# Reshaping a minibinder against a plasmid stabilization protein

The starting design is a 93-residue minibinder that lays its β-strands and their connecting loops against a plasmid stabilization protein from the Bacteroidota/Chlorobiota group. All the structures and binding outcomes here come from computation, and none has been measured.

Target sequence: MSWELINSSSFVKTVNKYTKHDTQFKNELIEILRILSENPYEPKLKTHKLKGALKGSLSCSINFNLRLIFSFETVTDKFGKKREVIILETIGTHYEVY

Starting binder: MSVPERVFEKLREKLGWKIEILIKIDALYWLEIDIDGRKGMASSRYIASPNEGFEFIVLDEEGNKLALVVYENGIIKVYDKNDNLKETINLND

Predicted starting complex, target first:
């Protein structure tokens, strides 16, 4: 089953920052989001846990310079049923996420 | 056409929203939406199961809420940024 990808305000803001004049990056991001939703640990993504201030979040590769920061969260529906979703947190350079 | 896609079509027809599906995987959708010239992004979230109910929040380019759309059992409800109900649309109308 695919994971739900939940937008955060920070993520949408950074997406608009990086995609405003960069169609190639937008297409790269869309492809990475498709893969992430199907399998967050797909080898191409190079997913790993972050340390320090970002502990609890994970990073995956969008391209050479930019990484997608996300986390897993358990959400409860109105019937009390729990499921795990992916929270899209932000996009940052390799230096910003280490 | 899936239930979520029928909802998007109804929003286009009744409210004039411009909706582009950027990602579709199973019943999960990632959308680019224009509401009266205001650009936003949304992702679908299930309320129970994809065919029984789902919702999505439209966030503008600054990450602020523009709208919330809730679909349950044939009824589309559209809320504004202040959670005031603005539209109720029957999917089958």
């Amino acid at each position: 089953m695919s994971w739900e990808l939940i937008n955060s305000s920070s993520f949408v803001k950074t997406v608009n920052k990086y995609t405003k004049h960069d169609t190639q990056f937008k297409n790269e991001l869309i492809e990475i989001l498709r893969i992430l939703s199907e399998n967050p640990y797909e080898p191409k993504l190079k997913t790993h846990k972050l340390k320090g201030a970002l502990k609890g979040s994970l990073s995956c590769s969008i391209n050479f310079n930019l990484r997608l920061i996300f986390s897993f969260e358990t959400v409860t529906d109105k019937f009390g049923k729990k499921r795990e979703v992916i929270i899209l947190e932000t996009i940052g350079t390799h230096y910003e996420v280490y | 056409m899936s239930v979520p896609e029928r909802v998007f079509e109804k929003l286009r027809e009744k409210l004039g929203w411009k909706i582009e599906i950027l990602i579709k995987i199973d019943a999960l959708y990632w959308l680019e939406i224009d509401i009266d010239g205001r650009k936003g992004m949304a992702s679908s979230r299930y309320i129970a199961s994809p065919n029984e109910g789902f919702e999505f929040i439209v966030l503008d380019e600054e990450g602020n809420k523009l709208a919330l759309v809730v679909y349950e059992n044939g009824i589309i409800k559209v809320y504004d940024k202040n959670d005031n109900l603005k539209e109720t649309i029957n999917l089958n109308d």

The binder's first strand puts Leu22, Ile23 and Ile25 against the target helix bearing Ile30, Leu33, Arg34 and Glu38. Asp26 and Leu28 meet the target's N-terminus, while Trp30 rests among the target's Asn7, Phe11, Leu33 and Leu88. Further along, the binder's Ile47 and Ala48 reach a target loop at Lys78 and Phe79. Each design below is made from the current lead, initially this one, and compared with it.

## Isoleucine 23 to threonine, tyrosine 46 to phenylalanine

The binder's Ile23 packs against the target's Leu33. Tyr46 lies against target Glu4, and its backbone hydrogen-bonds to Glu4 and Arg83. With both swapped, predicted affinity is far lower, and no reliable pose emerges. A hydroxyl beside Leu33 may be unwelcome, but the two swaps cannot be separated.

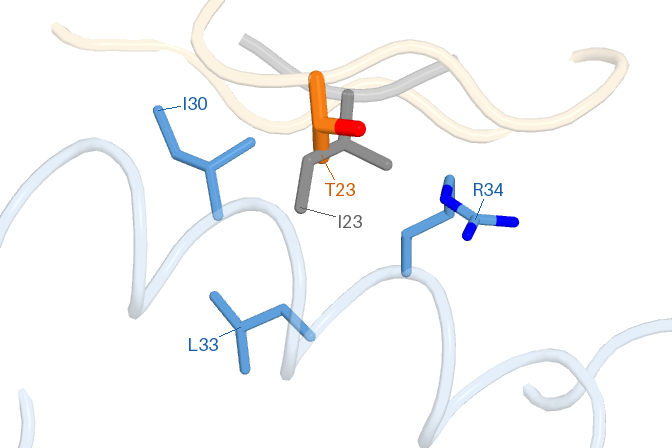
Isoleucine 23 to threonine beside target Ile30, Leu33 and Arg34, with the old side chain gray, the new one orange and target residues blue. Dashes in these pictures mark polar contacts in a single prediction; some don't hold up in repeat predictions, and the text doesn't count them.

## Leucine 28 to phenylalanine, leucine 59 to alanine

Leu28 covers the target's Ser2, Trp3 and Glu4, and Leu59 touches its Asn7 and Val12. This design is a much poorer predicted binder. Its placement is too uncertain to read contacts from, so the cost could lie in either swap or in their combination.

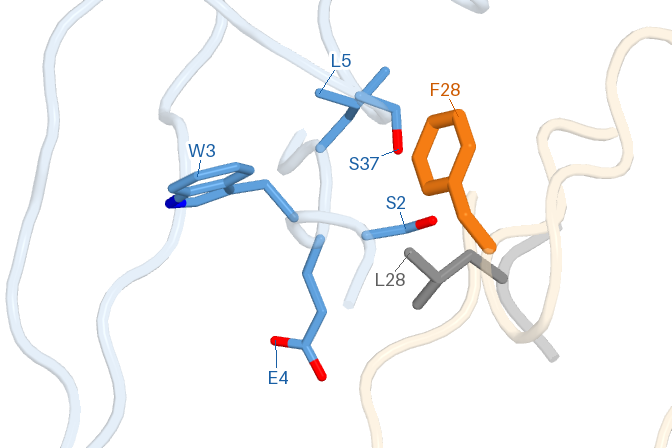
An overlay of leucine 28 to phenylalanine near target Ser2, Trp3, Glu4, Leu5 and Ser37.

## Leucine 28 to phenylalanine, glycine 53 to glutamate

The same swap of Leu28, at the target's N-terminus, is now paired with one at Gly53, a fourth-strand residue with no stable target contact. The pair is expected to enhance affinity greatly, and it becomes the current lead.

Phe28 lies against target Glu4 and Leu5, while Glu53 leans on target Phe79 and forms a salt bridge with Lys81. The binder's Arg45 and Glu55 gain hydrogen bonds to the target backbone at Ser2 and Lys78, respectively, although Ser43 and Tyr46 each lose one. A broader side chain at one end and a charge pair at the other could both help.

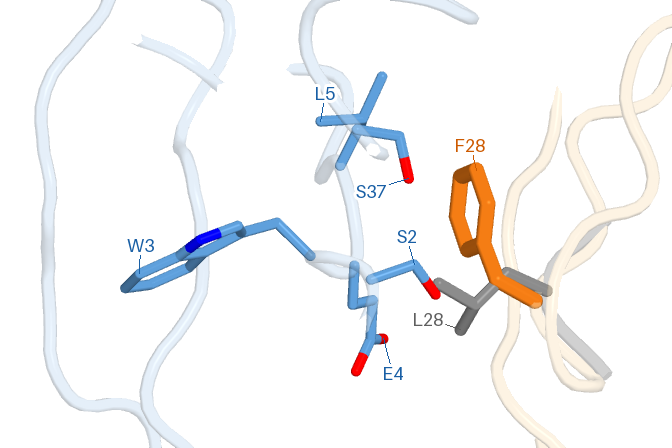
Leucine 28 to phenylalanine with target Ser2, Trp3, Glu4, Leu5 and Ser37.

## Aspartate 26 to histidine

Asp26, in a binder loop, hydrogen-bonds to both the side chain and the backbone of target Ser2. The histidine design is far inferior by the score. His26 keeps the side-chain bond but loses the backbone one, and the binder shifts, taking Leu22 off target Ile30 and Ile25 off target Ser2 and Glu38. The compact carboxylate probably helps set the position of the adjoining strand.

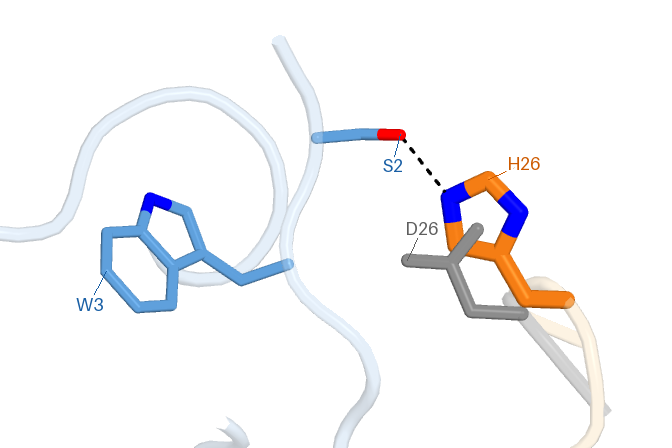
An overlay of aspartate 26 to histidine beside target Ser2 and Trp3.

## Isoleucine 23 to valine, aspartate 26 to glycine

These swaps trim Ile23, which touches target Leu33, and remove the Asp26 side chain that holds target Ser2. Predicted affinity is much lower. The binder adopts another pose, with Val23 on target Ile30 and Gly26 making no lasting contact. Given the histidine result, I suspect the lost aspartate, though this design does not isolate it.

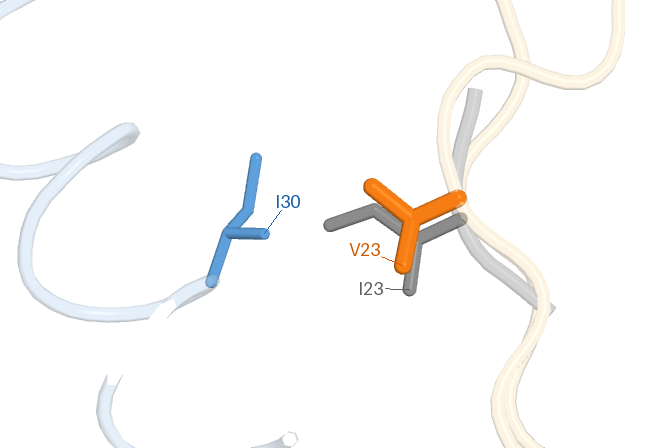
An overlay of isoleucine 23 to valine beside target Ile30.

## Isoleucine 23 to lysine

Here Ile23, the neighbor of target Leu33, changes alone. The swap is expected to reduce affinity sharply, and the binder cannot be placed with confidence. A positive charge is likely a poor match for a hydrophobic patch bordered by the target's Arg34.

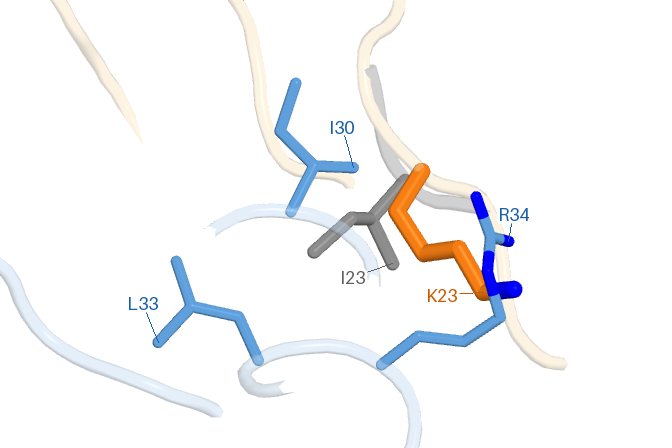
An overlay of isoleucine 23 to lysine near target Ile30, Leu33 and Arg34.

## Isoleucine 25 to valine

Ile25 sits against the target's Ser2, Arg34 and Glu38. One methyl group shorter, the design is a better predicted binder and takes over as the current lead.

Val25 still touches Ser2 and Glu38, and its backbone now hydrogen-bonds to Ser2. The binder's Ile23 picks up target Arg34, and Phe28 reaches target Ser37. Valine keeps the β-branching that suits a strand, and its smaller size may let the surfaces settle closer.

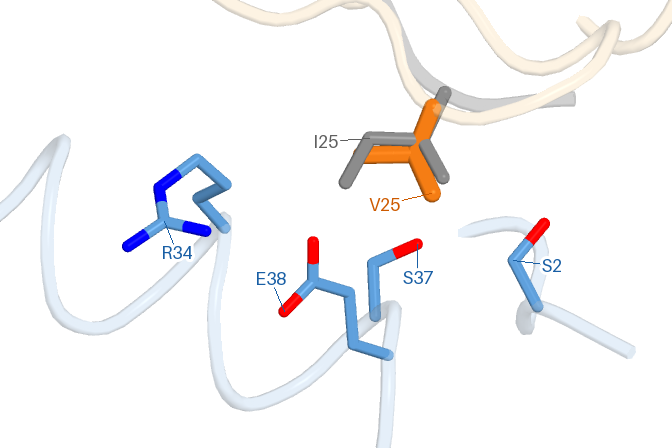
Isoleucine 25 to valine among target Ser2, Arg34, Ser37 and Glu38.

## Serine 49 to methionine

Ser49 is a loop residue that only grazes target Lys81. Predicted affinity is essentially unchanged, and the current lead stands. Methionine makes the same glancing contact, so its extra length appears to find nothing to hold.

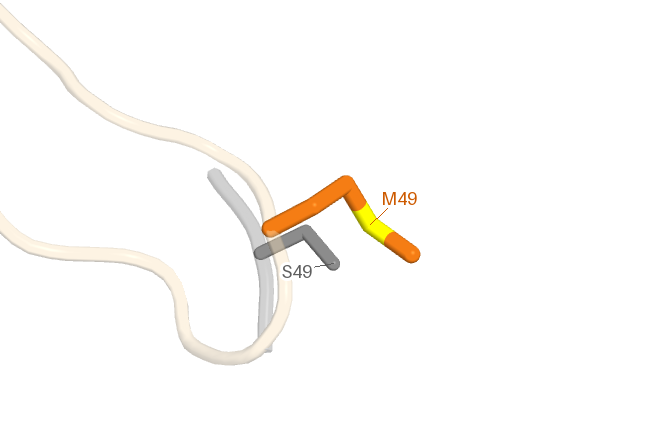
Serine 49 to methionine, with no target residue near enough to draw.

## Leucine 68 to alanine, glutamate 72 to leucine

On the binder's fifth strand, Leu68 brushes target Lys78 and Glu72 rests on target Phe79. The design is comparable by the score and is not carried forward. Neither new residue keeps a steady contact, Glu53 loses its salt bridge to target Lys81, and Glu55 lets go of Lys78. The contacts do not explain why these losses cost so little.

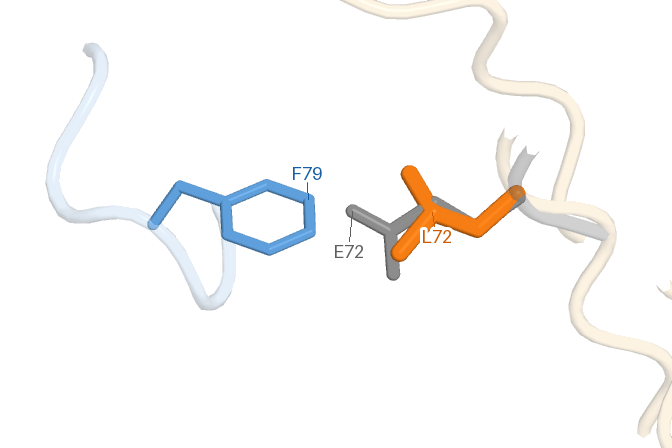
Glutamate 72 to leucine near target Phe79.

## Glutamate 55 to valine, leucine 68 to glutamate

Glu55 touches target Lys78 and Phe79 and hydrogen-bonds to the Lys78 backbone, but it also lies near the like charge of target Asp77. Leu68 hardly reaches Lys78. The double swap is superior by the score, giving a new current lead.

Val55 packs against Phe79 and Glu68 forms a salt bridge with Lys78, although the binder's Val70 comes off Phe79. In effect, a negative charge moves from beside an aspartate to a spot where it pairs with a lysine. That plausibly explains the gain, though neither swap can claim it alone.

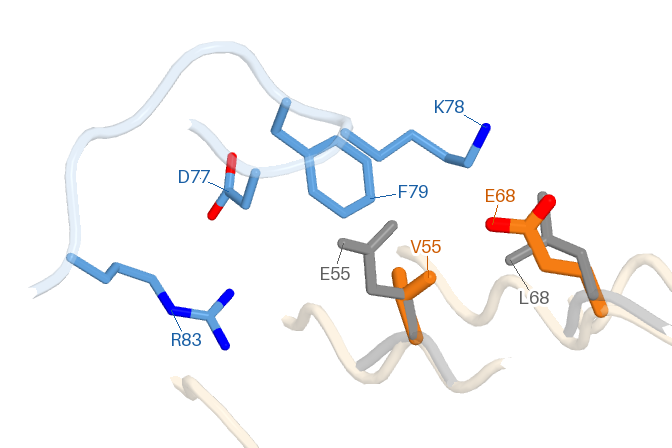
Glutamate 55 to valine and leucine 68 to glutamate, with target Asp77, Lys78, Phe79 and Arg83.

## Glutamate 53 to glycine, valine 55 to glutamate

Glu53 pairs with target Lys81 and lies near Asp77, and both it and Val55 touch target Phe79. Restoring the two starting residues makes a poorer predicted binder. Glu55 regains its hold on target Lys78, but the Lys81 salt bridge is gone and Gly53 scarcely meets Phe79. Leaving that aromatic ring less covered may be part of the cost.

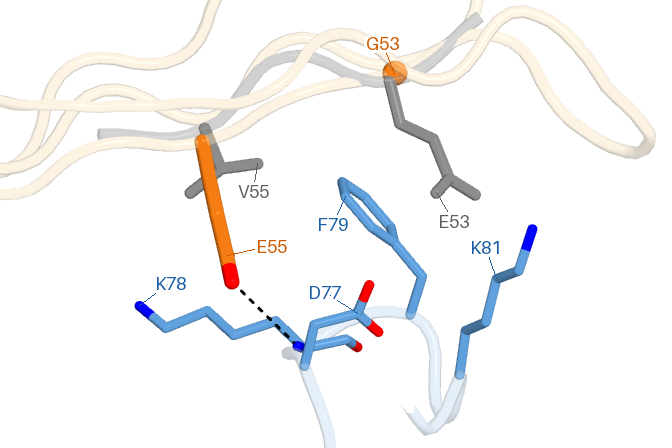
Glutamate 53 to glycine and valine 55 to glutamate, with target Asp77, Lys78, Phe79 and Lys81.

## Phenylalanine 28 to leucine

Phe28 spans the target's Glu4, Leu5 and Ser37. With leucine back in its place, predicted affinity is far lower. Leu28 still touches Glu4 and Leu5 but falls short of Ser37. This single swap shows that the phenylalanine matters to the current lead, probably because its ring fills the space between the target's N-terminal segment and the helix.

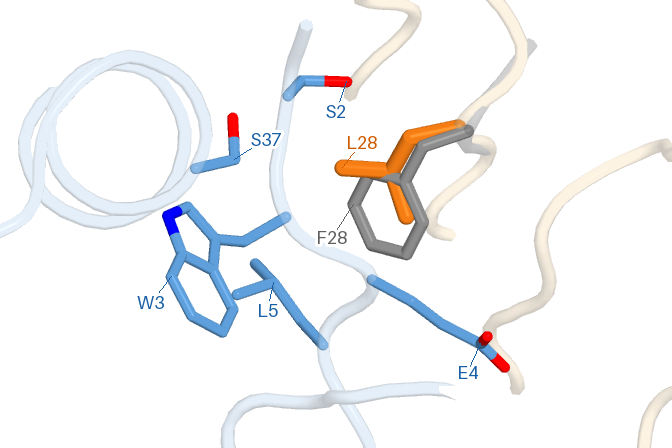
Phenylalanine 28 to leucine with target Ser2, Trp3, Glu4, Leu5 and Ser37.

## Isoleucine 23 to valine, serine 44 to glycine

Ile23 now contacts the target's Ile30, Leu33 and Arg34, while Ser44 only skims target Glu4. Together the swaps are expected to enhance affinity, and both go into the current lead.

Val23 keeps Ile30 and Arg34, Val25 gains target Arg34 and Ser37, and Gly44 stays at the margin. The first strand may again be seating more closely, or glycine may be easing the backbone. Valine is evidently acceptable at 23 here, which adds to the suspicion that losing Asp26 caused the earlier drop.

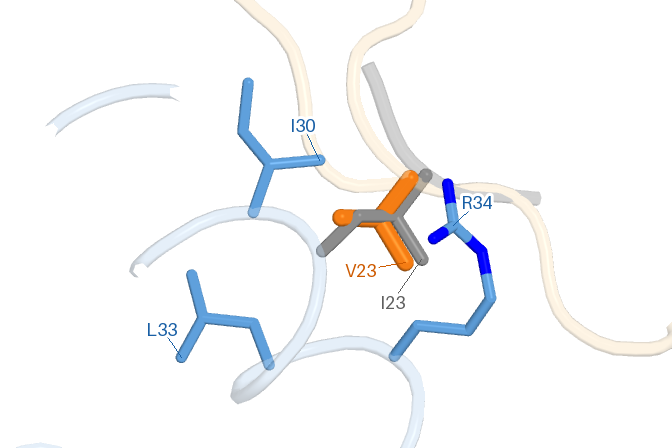
Isoleucine 23 to valine beside target Ile30, Leu33 and Arg34.

## Arginine 45 to tyrosine, valine 55 to leucine

Arg45 hydrogen-bonds to the side chain and backbone of target Ser2 and lies along Glu4. Val55 sits on target Phe79. The design is an equally good predicted binder, so the current lead stays.

Tyr45 keeps the backbone bond and the Glu4 contact, and Leu55 still covers Phe79. The binder's Asp26 trades its bond to the Ser2 side chain for one to the backbone of target Met1. Both replacements seem able to do much the same job as before.

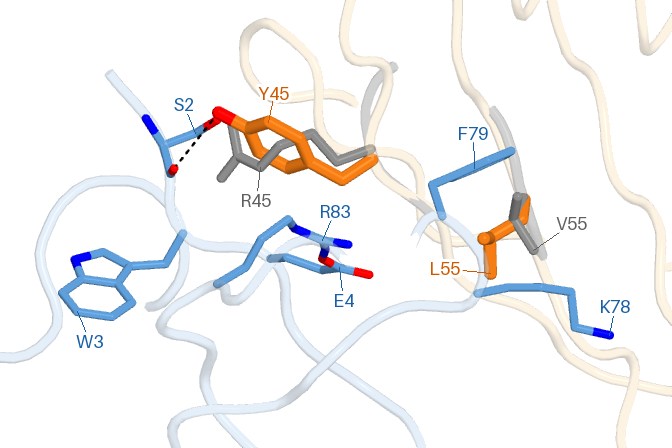
Arginine 45 to tyrosine and valine 55 to leucine, with target Ser2, Glu4, Lys78 and Phe79.

## Glutamate 62 to aspartate

Glu62, in a binder loop, makes only slight contact with target Lys13. The swap is expected to leave affinity about where it is, and it is not kept. Asp62 has the same charge and is just as peripheral.

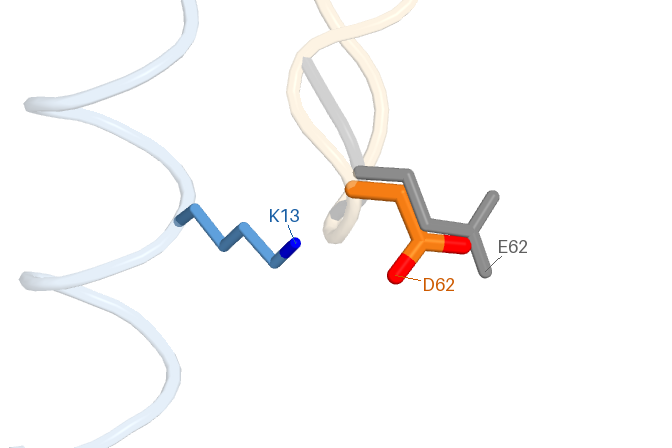
Glutamate 62 to aspartate near target Lys13.

## Glutamate 61 to arginine, glutamate 68 to aspartate

Glu61 rests against target Asn16, and Glu68 pairs with target Lys78. By the score, this design is level with the current lead, which remains in place. Arg61 still touches Asn16 and Asp68 preserves the salt bridge. The neutral asparagine apparently tolerates either charge, and the flexible lysine can reach either acid.

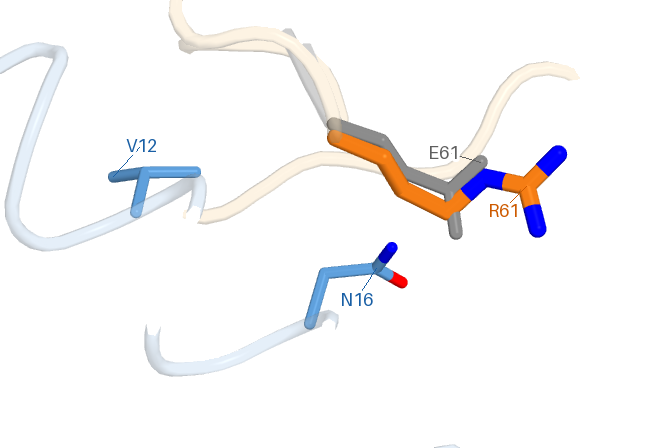
Glutamate 61 to arginine near target Val12 and Asn16.

## Leucine 59 to serine

Leu59 packs against the target's Asn7 and Val12. Predicted affinity is about the same with serine, and the swap is not adopted. Ser59 only grazes Val12 and the binder's Gly63 loses its backbone bond to target Ser9, but Met41 picks up target Asn7, perhaps compensating. Since a small residue is tolerated here, lost bulk at 59 is not a sure explanation for the large drop in the earlier design with alanine.

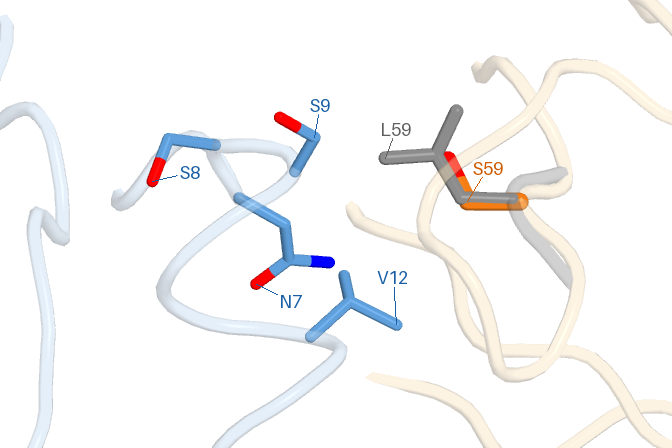
Leucine 59 to serine near target Asn7, Ser8, Ser9 and Val12.

## What the target wants from a binder

The best design overall is the one that introduced Val23 and Gly44, and it also carries Val25, Phe28, Glu53, Val55 and Glu68. It is a far better predicted binder than the start, with a confidently modelled interface.

Final binder: MSVPERVFEKLREKLGWKIEILVKVDAFYWLEIDIDGRKGMASGRYIASPNEEFVFIVLDEEGNKLAEVVYENGIIKVYDKNDNLKETINLND

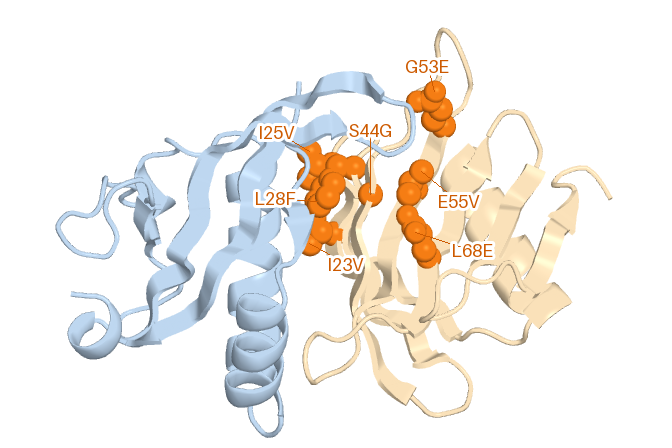
The final complex, with the target pale blue, the binder pale orange and the side chains that differ from the start as orange spheres.

Against the target helix from Ile30 to Glu38, the predictions favor compact, β-branched hydrophobic residues at binder positions 23 and 25. At the target's N-terminus they favor aspartate at 26, bonded to Ser2, and phenylalanine at 28, reaching from Glu4 and Leu5 to Ser37. Position 45 can bond to the Ser2 backbone as either arginine or tyrosine. The binder's Trp30, Glu32 and Met41 also sit in the interface but are never varied, so their importance is untested.

At the target's loop, the favored arrangement is an aliphatic residue at binder position 55 on Phe79, with acids at 53 and 68 facing Lys81 and Lys78. The support here comes from paired swaps, and the Lys81 salt bridge appears dispensable. Binder positions 49, 59, 61 and 62 accept substitutions with little predicted effect in the later leads.

The predictions argue most clearly against lysine at 23, histidine at 26 and leucine at 28. Threonine at 23 and glycine at 26 are also suspect, although each appears only alongside another swap.